# Fitting an antibody to the charged and nonpolar faces of FabZ

This site on FabZ, a dehydratase of bacterial fatty acid synthesis, poses a mixed chemical problem. Its loops carry both positive and negative charges, while its helices expose nonpolar side chains. A binder has to cover the nonpolar surface without leaving charged groups stripped of water and unpaired.

The target sequence is: MNILPRKITDKAVVENLIPQKAPFVMVDSLHAFSSEMITAGLTVTADNLFTDNNNFQESGIIEHMAQSVALHTGYDFFLKEEHAPTGYIGAIKKITIEELPKVGDTLITTVHILQEFMGITLVSVSTKCNGEVIAIGEMKTALA

The starting antibody Fv is: VH: QVQLQESGPGLVKPSQTLSLTCSFSGFPLNTDDVEVGWIRQPSGKGLEWLAYIDYDDEKEYNPSLKSRLTISKDTSKNQVSLKITSVTAADTAVYFCARLKGRIIDYWGQGTLVTVSS VL: DIQMTQSTSSLSASVGDRVTITCRASQRTAYYLAWYQQKPGKAVKLLIYYSNFLFSGVPSRFSGSGSGTDYTLTISSLQQEDFATYFCQQFRSYPYTFGQGTKLEIK

A model of the two together, with the target as the first chain:
């Protein structure tokens, strides 16, 4: 159940919720949040670190997915008024990328928390571009 | 540059309907993270949210006043309007139009005084 | 509804002083707090949002801090143009309630 009544599109606020800093920031908006999910966005720009010849590269998509997971932790701790712990991606599984976004496209990534066990969280990730799913995968994460 | 301008009647008699119009410029009301709404300030008192509306006609009203409030928009004219029915002296205030972006009021109009008096 | 209280309705200070204005919420707001400046005859201006983010074009002498129920606005070196009334506002839950205001008068 989404508890975010309005999306957050201020880049300074979104960047403050994750450990990455410019120019390595690959999320720019927070669209939905609950204890079990997050929806995050990124508008692809020509000057983005992962943009090459008008295309946003696979490594950028994977980083955007990873930072969407990090954003969930960051916002959770922001609401608790606590310092967010350092998170780690322990494994990336079953990543399928069907096409690359172009400059001007907006990515929308949904992360679902599937399981948590032994200090490790299993998530599914799905990225849409122009209403179509272009990438999916699973990740295992741990907090320090 | 974002601008909002309020237009109102100045004086309204008790029991009548107060109608206010906000004309805005410098931004489109066409995304779900932008809203336009109304805030009022009675003389010497605090500020009070009244209502807001987005491009898709989603609306939020102050619950204490909801039965008397109607917010509407005319997108072709870049206008948002508020009606308050059955006014009393307690409705005497300066009325502000405001833009919300992500729930934050980033721009205000200058306000228009409405006096409810017989 | 979340009630916002600014316990000081008026305060006086001299140019160059450090000024602190406080705001208390009846419930935790989780940094969902903004500060506004109101001057007679002028549009209200946003200063600070999400407790400590400075709005574009606002001078760096303004800063915000706080968490939970207690928040502050600080002017590090008061200028002549800072004579105004300052309001806090929570935007955690609707209706987005305001403090009563603190009028800053320059001696």

Every structure and binding effect here, however plausible, is computed rather than measured. H: and L: mark the binder's heavy and light chains, each numbered sequentially, and unprefixed residues belong to FabZ. Each design is compared with the working design, the best so far.

## 1. H:Glu35Ala

H:Glu35, in CDR-H1, lies against Arg6 and forms a salt bridge with it. Is the alanine variant predicted to bind more tightly than the working design?

Result: No, far less tightly, and the mutation is dropped. No reliable bound arrangement emerges, suggesting that the carboxylate matters in this setting.

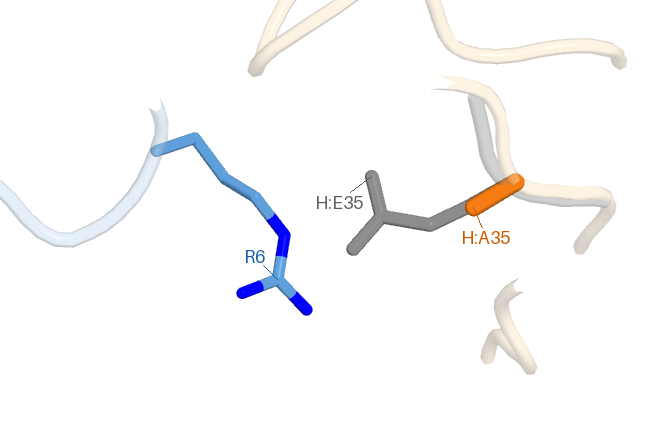
H:Glu35Ala beside Arg6, overlaid on the earlier design's pose, with the old side chain gray, the new one orange and target residues blue. In every panel, a dashed line is a polar contact in that particular model; some don't hold up in repeat predictions, and the text doesn't count them.

## 2. L:Arg92Glu

L:Arg92, in CDR-L3, only grazes Leu79. Would reversing its charge be worth keeping?

Result: No, predicted binding declines sharply. The complex has no dependable pose. So light a contact hardly explains the loss, which may instead reflect charge balance.

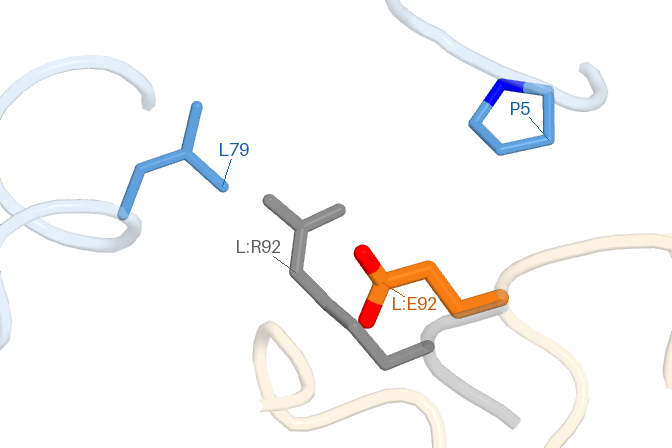
L:Arg92Glu with Pro5 and Leu79.

## 3. L:Tyr96Trp

L:Tyr96, in CDR-L3, makes no consistent contact with FabZ. How would the binder fare with tryptophan here?

Result: Better, by prediction, and this becomes the working design. Tryptophan also lacks a lasting target contact, but H:Asp54 gains a salt bridge to Arg6. The larger ring may act indirectly, adjusting how the two antibody domains sit together.

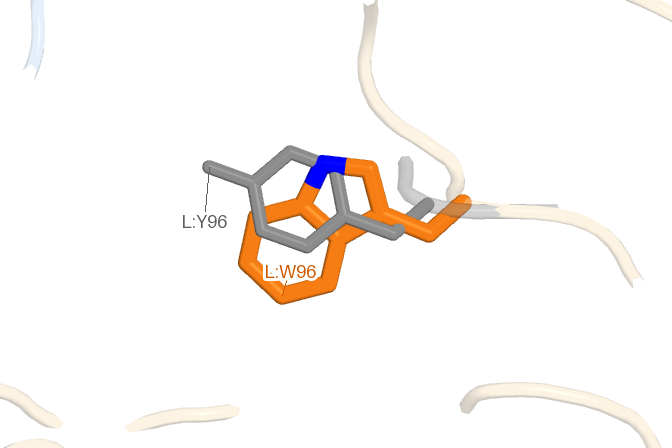
L:Tyr96Trp, with no target residue close enough to draw.

## 4. H:Glu35Ala

With L:Trp96 in place, H:Glu35 still rests against Arg6 and pairs with its charge. Is alanine predicted to tighten binding in this background?

Result: No, it weakens it greatly, and glutamate stays. The binder again lacks a credible placement, so the acid apparently remains necessary.

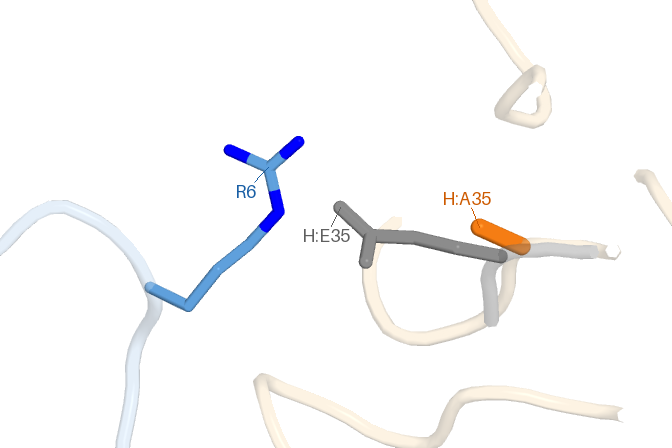
H:Glu35Ala beside Arg6, overlaid on the earlier design's pose.

## 5. H:Arg103Thr

H:Arg103, in CDR-H3, leans on Pro5 and Arg6. Would threonine be worth keeping?

Result: Yes, predicted binding improves, and the mutation is carried forward. Threonine touches Arg6 but not Pro5. H:Asp33 also stops packing against Lys7, and the H:Asp54 salt bridge disappears. Removing a positive charge beside Arg6 plausibly outweighs these losses.

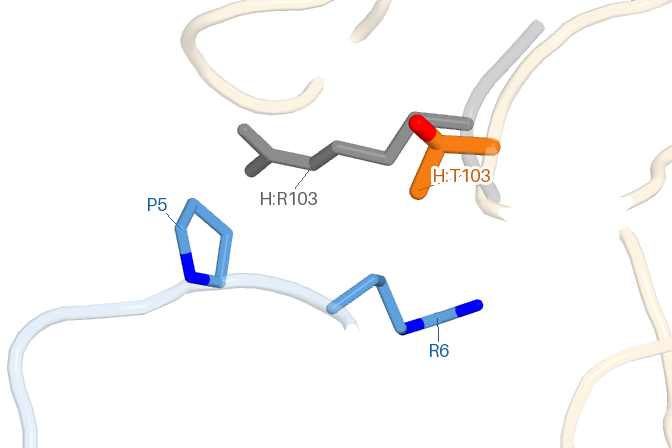
H:Arg103Thr with Pro5 and Arg6.

## 6. H:Glu35Ala

In the working design, now carrying L:Tyr96Trp + H:Arg103Thr, H:Glu35 forms a salt bridge with Arg6. How would alanine fare?

Result: It is predicted to do better, and it joins the working design. Alanine only brushes Arg6, but H:Asp54 regains its salt bridge to that residue, the H:Gly102 backbone hydrogen-bonds to it, and H:Asp32 packs against Lys7.

Only H:Arg103Thr separates this design from design 4. Perhaps the glutamate is needed to offset the charge of H:Arg103, and without that arginine its removal lets Arg6 settle among other partners. A mutation's value can depend on its neighbours.

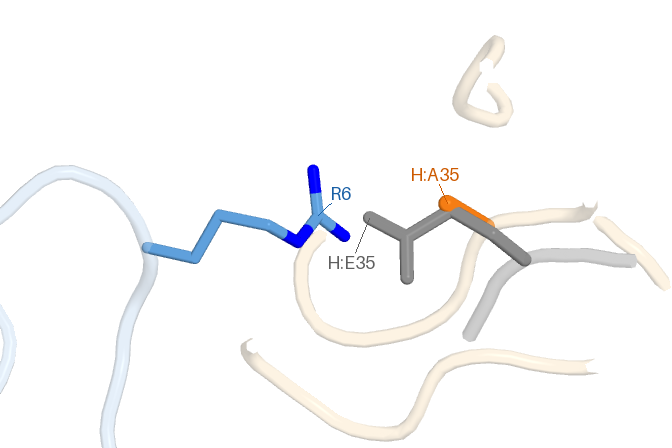
H:Glu35Ala with Arg6.

## 7. L:Tyr31His

L:Tyr31, in CDR-L1, lies against Phe78 and Glu81. Is the histidine variant expected to bind more tightly?

Result: No, about as tightly, so tyrosine stays. Histidine keeps both contacts, although L:Tyr32 loses its packing with Phe78. A smaller aromatic ring seems adequate.

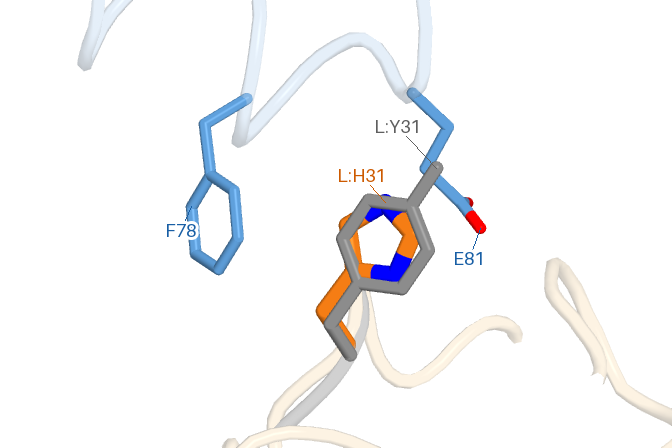
L:Tyr31His with Phe78 and Glu81.

## 8. L:Tyr31Lys

Lysine puts a flexible, positive chain in place of the ring touching Phe78 and Glu81. Would it be worth keeping?

Result: No, predicted binding falls steeply. Lysine retains Phe78 but loses Glu81, despite their opposite charges. A flat packing surface probably matters more here than charge.

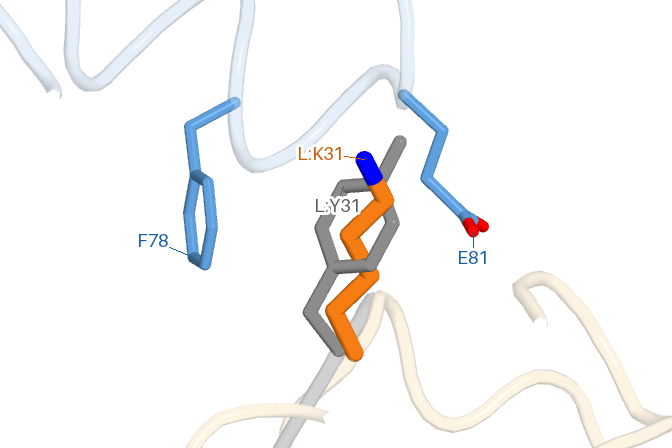
L:Tyr31Lys with Phe78 and Glu81.

## 9. L:Tyr32Gln

L:Tyr32, in CDR-L1, hydrogen-bonds to Tyr75 and packs against both Tyr75 and Phe78. How would glutamine fare?

Result: Better in the prediction, and the working design adopts it. Glutamine gives up those contacts and merely skims Leu79. The contacts do not explain the gain, though relief of crowding is one possibility.

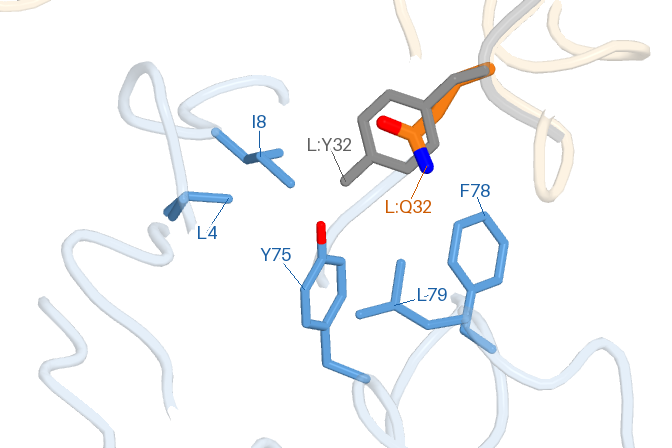
L:Tyr32Gln with Leu4, Ile8, Tyr75, Phe78 and Leu79.

## 10. L:Arg92Asp

L:Arg92 still makes only glancing contact with Leu79. Is the aspartate variant predicted to bind more tightly?

Result: No, less tightly, and arginine remains. Aspartate has no persistent target contact. Both acids lose ground here, in different backgrounds, which suggests that replacing this positive charge with a negative one is unfavorable.

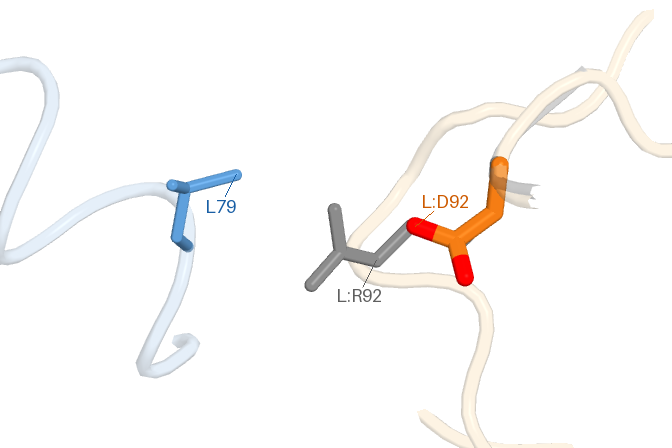
L:Arg92Asp with Leu79.

## 11. L:Ala30Tyr

L:Ala30, in CDR-L1, sits against Leu79. Would tyrosine be worth keeping?

Result: No, computed binding declines greatly. Tyrosine still touches Leu79 but gains no partner. The ring may be too bulky for a space that suits a methyl group.

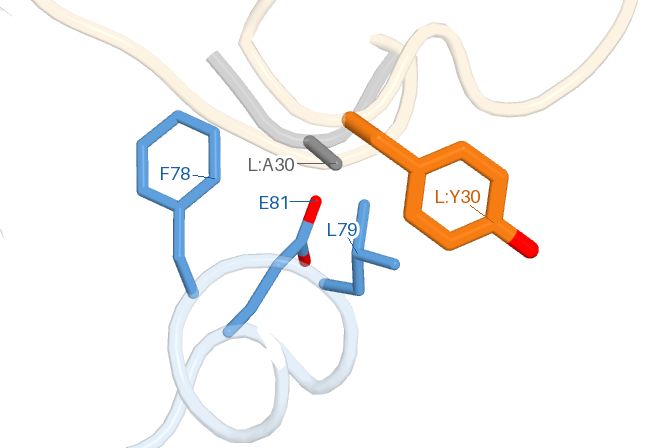
L:Ala30Tyr with Phe78, Leu79 and Glu81.

## 12. L:Tyr31Val

L:Tyr31 continues to span Phe78 and Glu81. How would the binder fare with a short, branched valine?

Result: Far worse, by prediction. Valine reaches Phe78 alone and is probably too compact to cover the surface that a ring does.

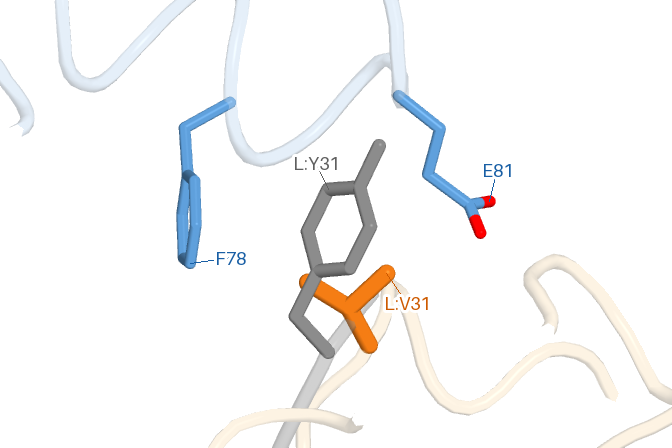
L:Tyr31Val with Phe78 and Glu81.

## 13. L:Ser51Asn

L:Ser51, in CDR-L2, has no regular contact with FabZ. Is asparagine expected to tighten binding?

Result: No, predicted binding hardly changes, and serine stays. Asparagine finds no steady partner either, consistent with a position outside the interface.

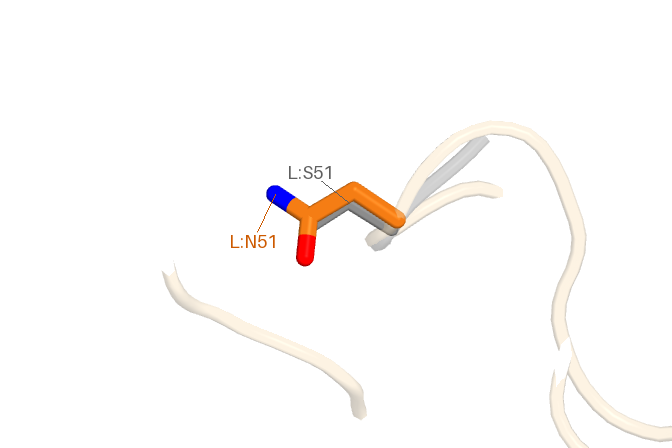
L:Ser51Asn, with no target residue close enough to draw.

## 14. L:Tyr50Asn

L:Tyr50, in CDR-L2, contacts the helical residues Val13 and Phe78. Would asparagine be worth keeping?

Result: No, modelled binding drops sharply. Asparagine keeps Val13 but loses Phe78. A small polar amide presumably cannot bridge these nonpolar side chains as tyrosine does.

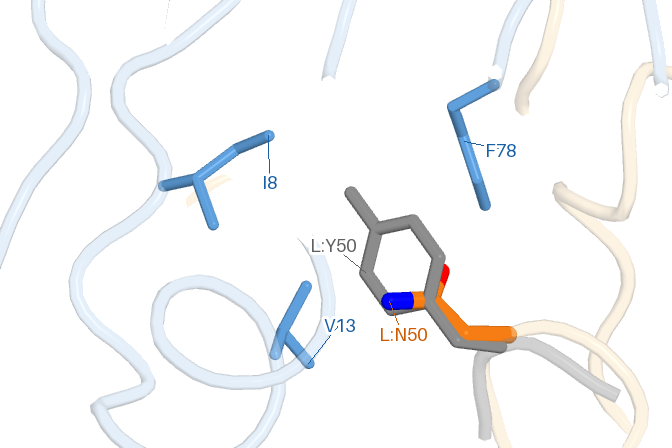
L:Tyr50Asn with Ile8, Val13 and Phe78.

## 15. H:Gly102Leu

H:Gly102, in CDR-H3, hydrogen-bonds to Arg6 through its backbone. How would leucine fare?

Result: It is predicted to do far worse, and no trustworthy pose emerges. The loop may need a backbone shape that favors glycine, or there may be no room for leucine.

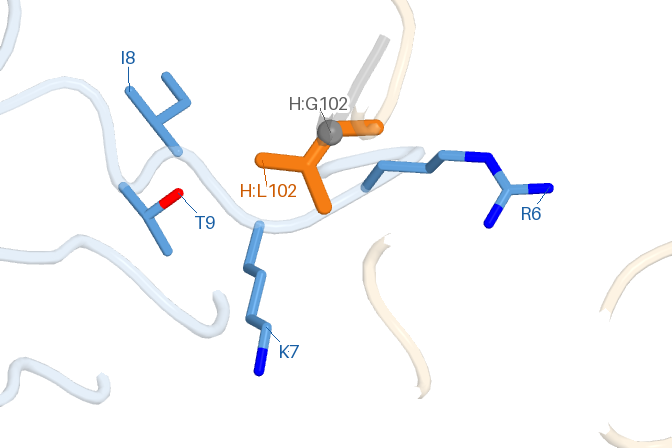
H:Gly102Leu with Arg6, Lys7, Ile8 and Thr9.

## 16. L:Tyr31Leu

Leucine offers nonpolar bulk where the L:Tyr31 ring meets Phe78 and Glu81. Is this variant predicted to bind more tightly?

Result: No, far less tightly, so tyrosine is retained. Like lysine and valine, leucine holds Phe78 and loses Glu81. Only histidine preserves both contacts, pointing to ring shape over hydrophobicity alone.

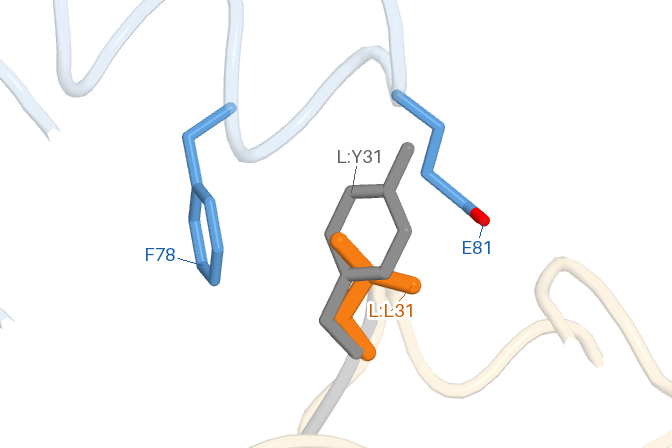
L:Tyr31Leu with Phe78 and Glu81.

## What FabZ wants from a binder

The best design overall is design 9, carrying H:Glu35Ala + H:Arg103Thr + L:Tyr32Gln + L:Tyr96Trp. It is predicted to bind far better than the start, with a confidently modelled interface.

Its sequence is: VH: QVQLQESGPGLVKPSQTLSLTCSFSGFPLNTDDVAVGWIRQPSGKGLEWLAYIDYDDEKEYNPSLKSRLTISKDTSKNQVSLKITSVTAADTAVYFCARLKGTIIDYWGQGTLVTVSS VL: DIQMTQSTSSLSASVGDRVTITCRASQRTAYQLAWYQQKPGKAVKLLIYYSNFLFSGVPSRFSGSGSGTDYTLTISSLQQEDFATYFCQQFRSYPWTFGQGTKLEIK

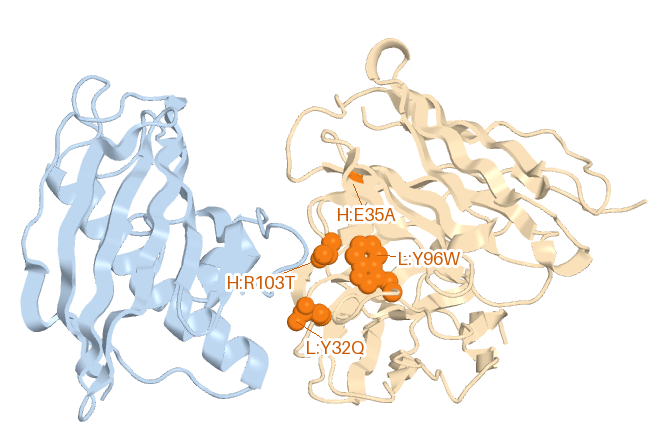
The final complex, with FabZ pale blue, the binder pale orange and side chains that differ from the start as orange spheres.

At the target's basic loop, the predictions favor well-placed acids and small CDR-H3 residues. H:Asp54 pairs with Arg6, H:Asp32 pairs with Lys7, and H:Asp33 hydrogen-bonds to Thr9. H:Tyr52, H:Thr103 and the H:Gly102 backbone complete the setting for Arg6. Alanine at H:35 is favored only once threonine replaces H:Arg103.

Along the helices, they favor aromatic rings that span neighbouring residues: L:Tyr50 across Val13 and Phe78, and tyrosine or histidine at L:31 across Phe78 and the loop residue Glu81. They also prefer small L:Ala30 against Leu79, glutamine over tyrosine at L:32 and, apparently indirectly, tryptophan at L:96. Other contacts persist but are untested by mutation: L:Tyr49 with Asp10 and Val13, L:Phe53 with Ala12, Val13 and Asn16, and L:Arg28 and the L:Gly68 backbone with Glu81.

The predictions argue against acids at L:92, bulky residues at L:30 or H:102, and giving up the rings at L:31 and L:50.